Mutational analysis of a nanobody designed against ribosomal protein uS5

The target was the bacterial small ribosomal subunit protein uS5.

Target sequence: MNFNKDDNQIVDKVVNIGRVTKVVKGGRIFKFTALVVVGDMNGSVGIGYGKAREVPDAIKKALENAKKSMVAVPVVNGTIPHEIIGEFVSSEIVMKPAAPGTGIISGGVTRSLFELAGVQNILCKSTRSRNAYNSLYAVMDGFKKIRTLEDVAEARGKTIQEIIR

Starting nanobody sequence (numbered sequentially, as is the target): QVQLQESGGGLVQAGGSLRLSCAASGSTLPPYMMGWYRQAPGKLRELVAAITVNGRPYYADSVKGRFTISRDNAKNTVYLQMNSLKAEDTAVYYCNALKREDPVYTRYWGQGTQVTVSS

Folding the sequences together gives this model.
């Protein structure tokens, strides 16, 4: 039991640290950017972006933004309930459930988001641009689109058995 | 897997000095950034100081001018020289490393070392 543990045991990963340079009169100004993912290992994940004059401040802003943007992912038996396509700008991500023992088969950046959500098995493939920022938000778009049988039953005022039939 | 080992904590009188050290093992490449966080009872953990692999330091406003961070990349070790210590510096100090493990950065924490500043 150690380090920056919150009551909810939210874990973070820094996906990218970037630098922007702006040429102004008399020289150059540097700002740093940070792209962060967070999750509780139990179906809740977020993505955050921050910009600041110093790296630690950029990461702090990204972390705060990521925590504010956390969404639920319906993880069922270590995977997602059904396949889904997530989209963001030029990125398209196809996500498919996978059997126990498959592991997370995805690009390394999007792997971090699945790990932090507590997904153990999934097949994830980019079909277009693999930009890290866009790919992460495409996965998040897919997560928001996932519906469970419970969700469908509730929306229709029916039992799961009535929908299956 | 990176392991972080802190040393140098203890009890010191106000106005005194301490030097914290943190060695990173289990990695052949120096972490992108190493630094120190602290947590006092009843308070949130806060960043105190950090230093990048290129030697760029960062300090929280509350410690600027009193604390100096440095690192030895060959030893994968970060140091925090703490001068002019105040009672409000009393906390558990945690070493932190941010290591590039493509394609992302992984954060590692030490177990913490107690710093107590008596009046």
């Amino acid at each position: 039991m150690n380090f920056n543990k919150d009551d909810n045991q939210i874990v973070d990963k820094v996906v990218n640290i970037g630098r922007v340079t702006k040429v102004v009169k008399g020289g150059r100004i540097f700002k740093f950017t940070a792209l962060v993912v967070v999750g509780d290992m139990n179906g809740s994940v977020g993505i955050g972006y921050g910009k600041a004059r110093e790296v630690p401040d950029a990461i702090k802003k990204a972390l705060e933004n990521a925590k504010k943007s956390m969404v639920a992912v319906p993880v069922v038996n270590g995977t997602i309930p059904h396949e889904i396509i997530g989209e963001f700008v030029s990125s398209e991500i196809v996500m498919k459930p996978a059997a126990p023992g498959t592991g997370i088969i995805s690009g390394g950046v999007t792997r971090s988001l699945f790990e932090l959500a507590g997904v153990q098995n999934i097949l994830c493939k980019s079909t277009r641009s693999r930009n890290a920022y866009n790919s992460l938000y495409a996965v998040m778009d897919g997560f928001k689109k996932i519906r469970t049988l419970e969700d469908v039953a509730e929306a229709r005022g029916k039992t799961i058995q009535e929908i299956i039939r | 897997q990176v392991q972080l080992q802190e040393s140098g904590g203890g009890l010191v009188q106000a106005g005194g000095s301490l030097r914290l050290s943190c060695a990173a093992s289990g990695s052949t490449l120096p972490p992108y950034m190493m630094g120190w966080y602290r947590q006092a009872p009843g308070k949130l953990r806060e960043l105190v100081a950090a230093i990048t692999v290129n030697g760029r330091p960062y300090y929280a406003d509350s410690v600027k001018g009193r604390f100096t961070i440095s690192r030895d990349n060959a030893k994968n070790t970060v140091y925090l020289q703490m001068n002019s210590l105040k009672a409000e510096d009393t906390a558990v100090y945690y070493c932190n490393a941010l290591k590039r493990e493509d394609p992302v950065y992984t954060r590692y924490w030490g177990q913490g070392t107690q710093v107590t500043v008596s009046s």

All structures, and all gains, losses and neutral effects, were computational estimates rather than measurements.

In trial 1, leucine in place of the nanobody's Thr52 was predicted to leave it better able to bind. This CDR2 threonine had made no stable contact, whereas leucine rested against Val55 on a target helix, taking over from binder Met33. The larger nonpolar side chain probably suited the valine better. This variant became the template.

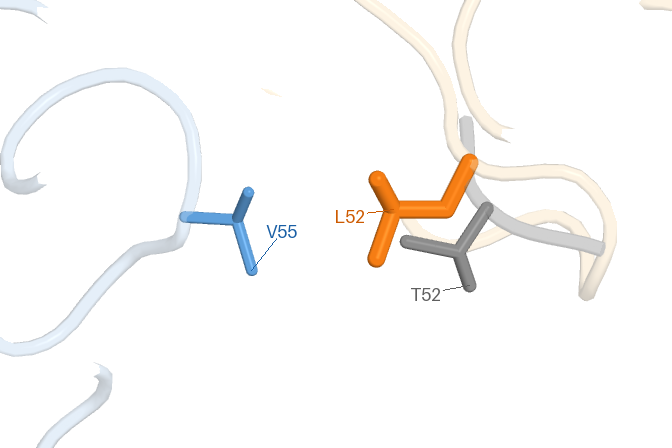
Leucine in place of Thr52 near target Val55, with the old side chain gray, the new one orange and target residues blue. The close-ups each come from a single predicted structure, whose polar contacts are dashed; some don't hold up in repeat predictions, and the text doesn't count them.

Trial 2 put proline in place of template Ala50, and the computed verdict was a large loss. Alanine had only grazed target Pro56. The new proline packed against it, but binder Met33 ceased to. Proline may have distorted the backbone or crowded out the methionine, and alanine was kept.

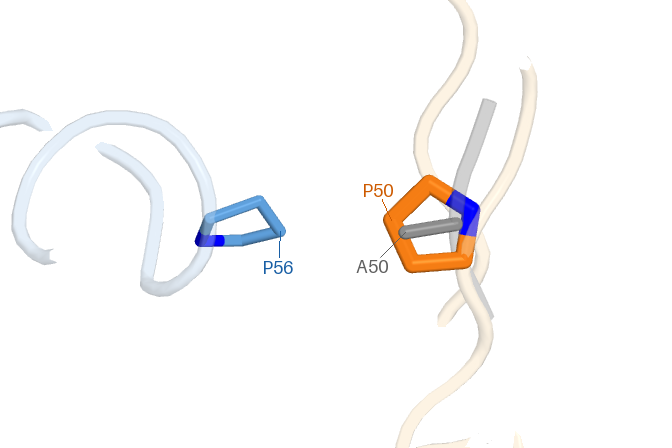
Proline in place of Ala50, beside target Pro56.

In trial 3, predicted affinity with threonine in place of template Pro103 was essentially unaltered. This CDR3 position still touched target Gly108 but lost Val109, while binder Arg56 gained a contact with target Phe32. The proline ring appeared dispensable, although the mutation was not adopted.

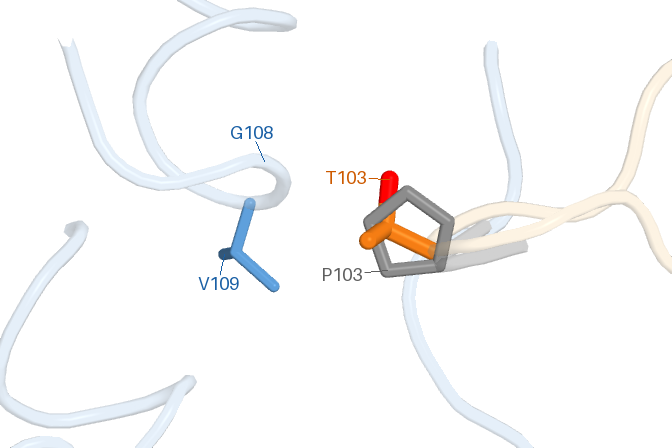
Threonine in place of Pro103, with target Gly108 and Val109.

For trial 4, with methionine in place of Tyr32 and isoleucine in place of both Ala50 and Arg107, modelled binding was far weaker than the template's. The tyrosine had rested on target Ile17, and the arginine had formed a salt bridge with target Asp12. The variant could not be placed reliably and was dropped, with no single mutation identifiable as the cause.

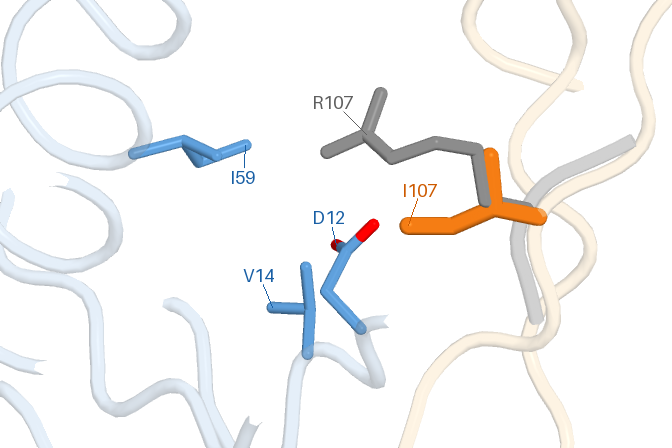
Isoleucine in place of Arg107, overlaid on the template pose near target Asp12, Val14 and Ile59.

The trial 5 variant, with aspartate in place of template Tyr58, was expected to be much less able to bind. The CDR2 tyrosine had lain against target Glu54, Pro56 and Asp57, hydrogen bonding to the last. Aspartate packed only against Glu54 and brought negative charge near both acidic residues. Repulsion and lost packing probably both contributed, and tyrosine stayed.

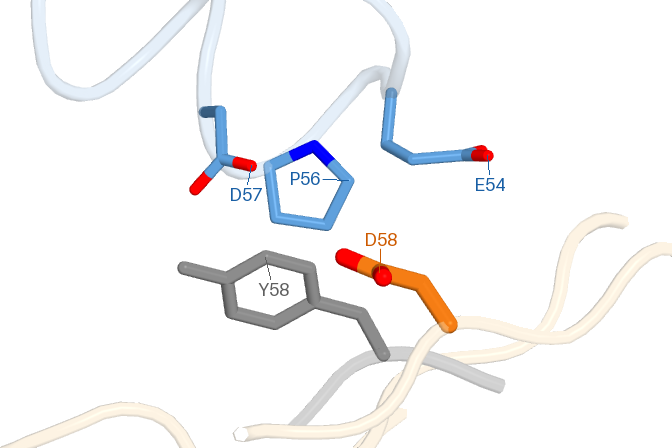
Aspartate in place of Tyr58, with target Glu54, Pro56 and Asp57.

Trial 6 assessed lysine in place of template Tyr105 and returned a large predicted loss. This CDR3 tyrosine had covered Val14 and Ile17 on a target strand and made a backbone-to-backbone hydrogen bond with Val14. No dependable complex emerged, but a flexible, charged side chain plausibly suited that nonpolar patch poorly. The template was retained.

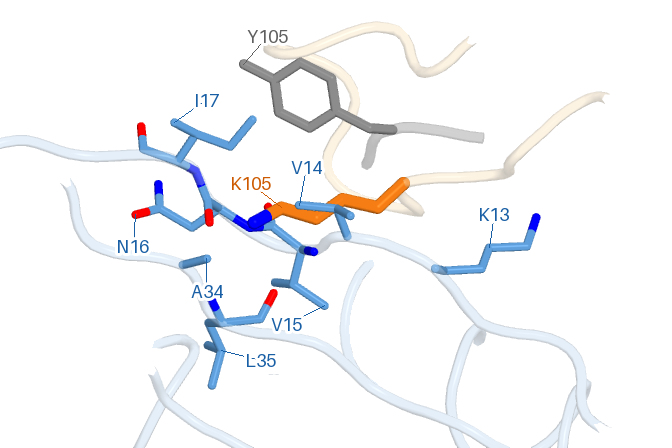
Lysine in place of Tyr105, overlaid on the template pose beside target Lys13 through Ile17.

In trial 7, with serine in place of template Leu52, lysine in place of Asn54 and arginine in place of Gly55, predicted affinity was reduced. None of the new residues held a stable contact, and binder Met33 returned to target Val55. Loss of the leucine was a likely cause given trial 1, though it was not isolated here. All three mutations were discarded.

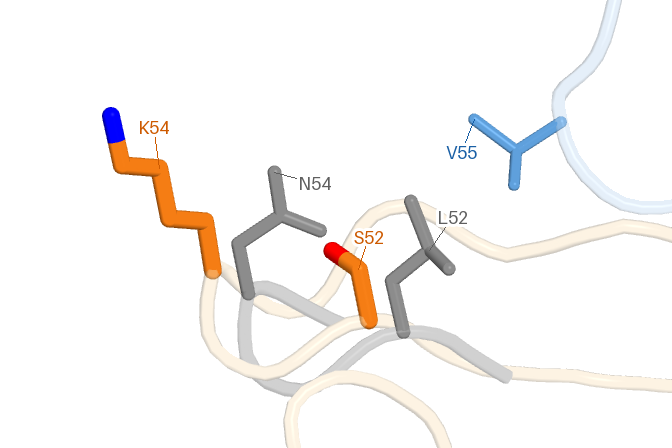
Serine in place of Leu52 and lysine in place of Asn54, near target Val55.

For trial 8, aspartate in place of Ala50, methionine in place of Tyr58 and isoleucine in place of Arg100 greatly weakened modelled binding relative to the template, which was kept. The variant's position on the target was uncertain. Removing the tyrosine ring and adding a charge near target Pro56 were both plausible liabilities.

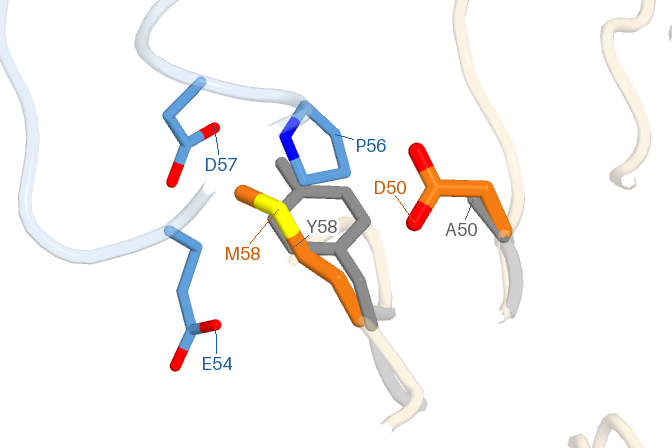
Methionine in place of Tyr58 and aspartate in place of Ala50, overlaid on the template pose near target Glu54, Pro56 and Asp57.

In trial 9, leucine in place of template Tyr58, methionine in place of Val104 and tyrosine in place of Arg107 were predicted to leave the nanobody far less able to bind. The original residues had engaged the target's Pro56 region, Val15 and Asp12, respectively. Without a trustworthy model, the loss could not be traced to any one contact. The variant was set aside.

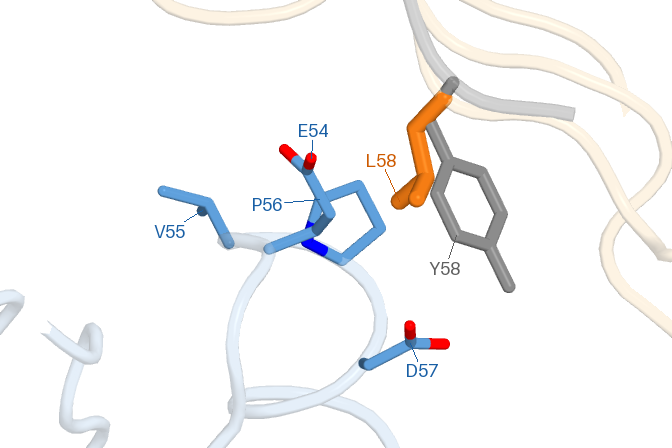
Leucine in place of Tyr58, overlaid on the template pose beside target Glu54 through Asp57.

Trial 10 tested arginine in place of template Tyr105, and the computed verdict was a large loss. Like lysine, arginine yielded no reliable binding geometry, suggesting that target Val14 and Ile17 favored an aromatic ring over a long cationic side chain. Tyrosine remained.

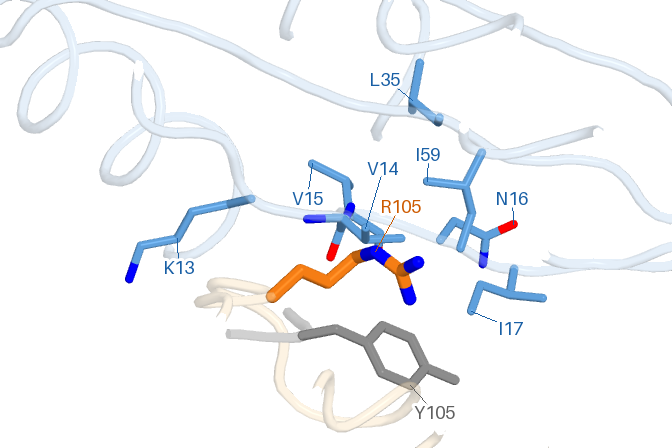
Arginine in place of Tyr105, overlaid on the template pose beside target Lys13 through Ile17.

In trial 11, predicted affinity with histidine in place of template Arg107 was about the same. A hydrogen bond to target Asp12 replaced the salt bridge, so a polar partner apparently sufficed. The template kept arginine.

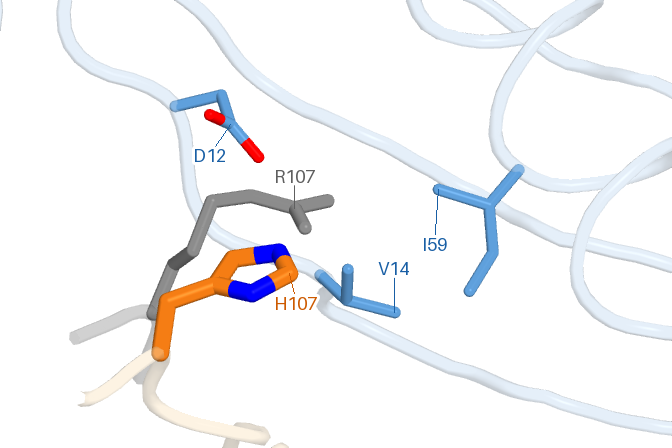
Histidine in place of Arg107, with target Asp12, Val14 and Ile59.

For trial 12, asparagine in place of Tyr32 sharply weakened modelled binding relative to the template. The CDR1 tyrosine had leaned on target Ile17, whereas asparagine found no lasting partner. It was probably too short and polar for the site and was not adopted.

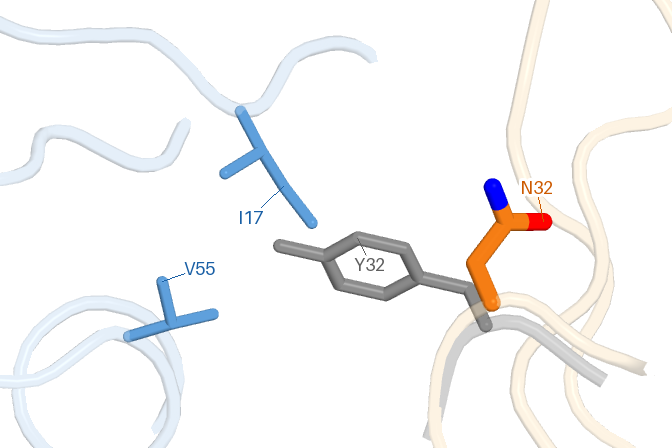
Asparagine in place of Tyr32, with target Ile17 and Val55.

The trial 13 variant, with aspartate in place of Asn54, valine in place of Pro103 and phenylalanine in place of Arg107, was expected to bind about as well as the template. Aspartate made no stable contact, and valine touched target Gly108 but not Val109. Phenylalanine traded the salt bridge for nonpolar packing against target Val14 and Ile59, which may have compensated. Binder Leu98 lost target Val14, and binder Arg56 reached target Phe32. The template was unchanged.

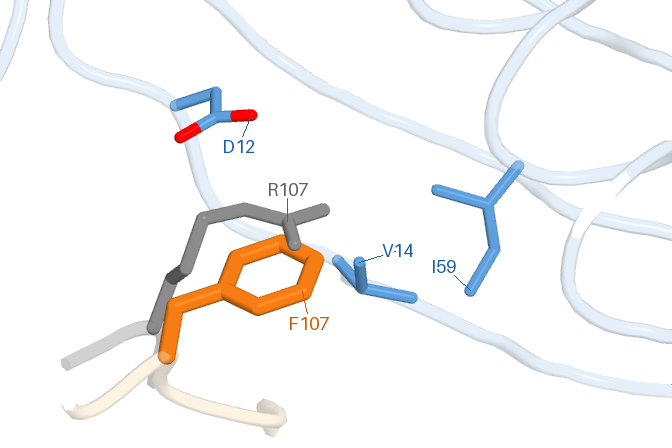
Phenylalanine in place of Arg107, with target Asp12, Val14 and Ile59.

Trial 14 combined tyrosine in place of template Ala50, isoleucine in place of Val104 and serine in place of Thr106, for a large predicted loss. The complex could not be modelled with confidence and the variant was dropped. A bulky tyrosine may have crowded target Pro56, but the milder changes beside target Val15 and Lys13 could not be ruled out.

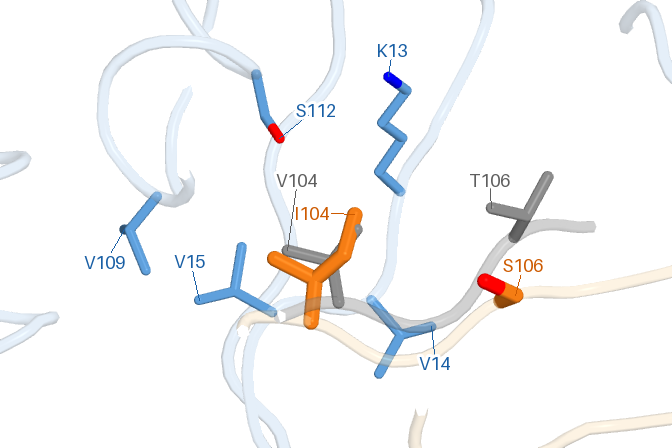
Isoleucine in place of Val104 and serine in place of Thr106, overlaid on the template pose near target Lys13, Val14 and Val15.

In trial 15, predicted affinity with isoleucine in place of template Tyr32 was severely compromised. Like asparagine, isoleucine failed to maintain contact with target Ile17. Nonpolar character alone thus seemed insufficient without the reach or flat face of tyrosine, which was retained.

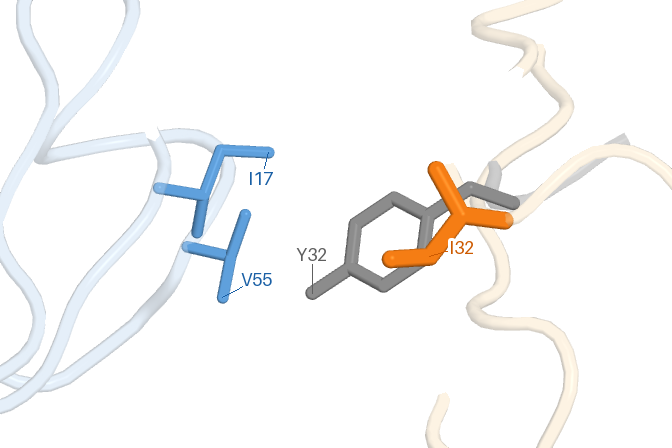
Isoleucine in place of Tyr32, with target Ile17 and Val55.

For trial 16, isoleucine in place of Leu98 left modelled binding roughly level with the template's. This CDR3 residue gave up target Val14 and only brushed Ile59, while binder Arg56 gained target Phe32. The site seemed to tolerate the change in branching, but leucine stayed.

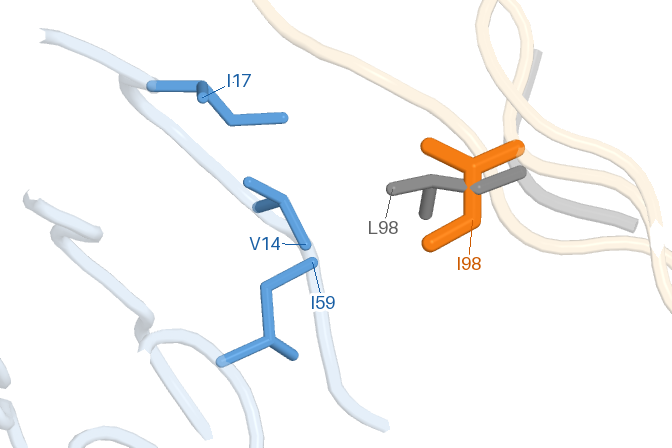
Isoleucine in place of Leu98, with target Val14, Ile17 and Ile59.

In trial 17, tyrosine in place of template Met33, tryptophan in place of Tyr58 and methionine in place of Val104 were predicted to leave the nanobody much less able to bind. Tryptophan preserved the contacts of Tyr58, and the new methionine added target Lys13 and Ser112 to Val15. However, binder position 33 shifted from target Pro56 to Ile59, and binder Leu52 lost target Val55. Disturbed packing on that helix may have outweighed the additions, and the variant was discarded.

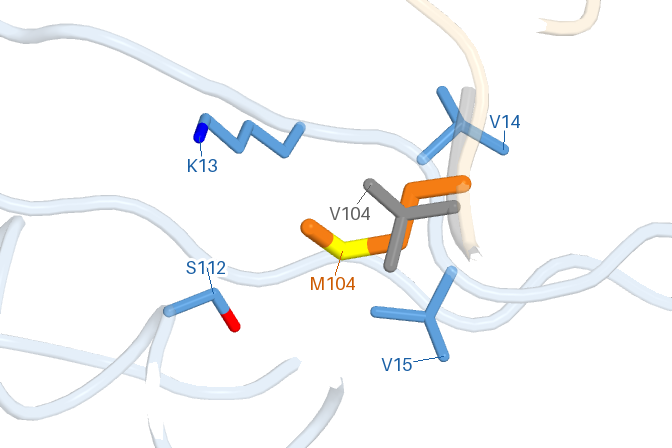
Methionine in place of Val104, with target Lys13, Val14, Val15 and Ser112.

Trial 18 introduced valine in place of template Lys99, aspartate in place of Glu101 and valine in place of Pro103, and the computed verdict was a gain. Positions 99 and 101 had no stable target contact before or after, and Val103 retained only target Gly108. Binder Thr106 gained a hydrogen bond to target Lys13, and binder Arg56 met target Phe32, as it had in several unimproved variants. CDR3 may have settled differently, but no single mutation could be credited. All three were kept.

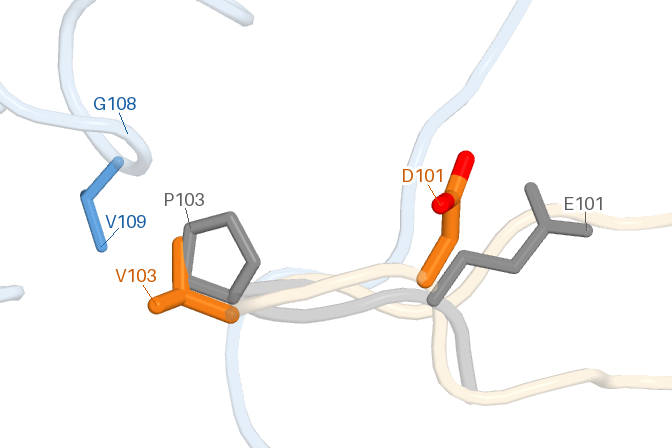
Valine in place of Pro103 and aspartate in place of Glu101, with target Gly108 and Val109.

The best design carried Leu52, Val99, Asp101 and Val103, had a confidently modelled interface, and was predicted to bind far better than the starting nanobody.

Final sequence: QVQLQESGGGLVQAGGSLRLSCAASGSTLPPYMMGWYRQAPGKLRELVAAILVNGRPYYADSVKGRFTISRDNAKNTVYLQMNSLKAEDTAVYYCNALVRDDVVYTRYWGQGTQVTVSS

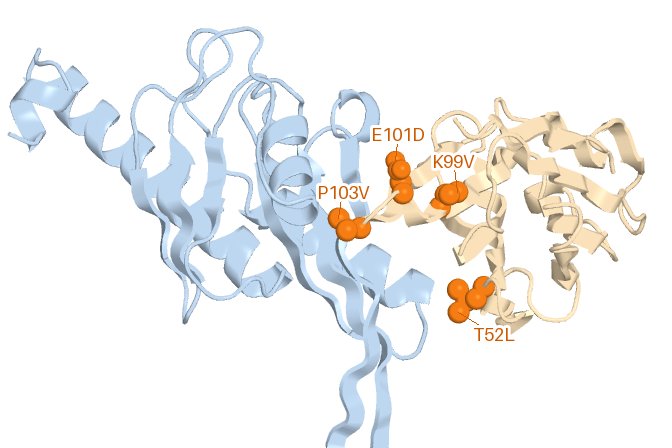
The final complex, with the target pale blue, the binder pale orange and side chains differing from the start as orange spheres.

Overall, the predictions favored a binder that covered two largely nonpolar target patches. On the strand bearing Val14, Val15 and Ile17, they favored aromatic residues at binder positions 32 and 105, both tyrosine here, alongside Val104 and a hydrogen bond from Thr106. On the helix bearing Val55 and Pro56, they favored binder Tyr58 and nonpolar Leu52, with Met33 and a small Ala50 left intact. Binder positions 98, 103 and 107 were more permissive, the last accepting polar or aromatic side chains. The predictions argued against negative charge at binder position 58, positive charge at 105, shorter side chains at 32 and proline at 50. Bulk or charge at 50 also appeared best avoided, although that evidence came only from combined mutations.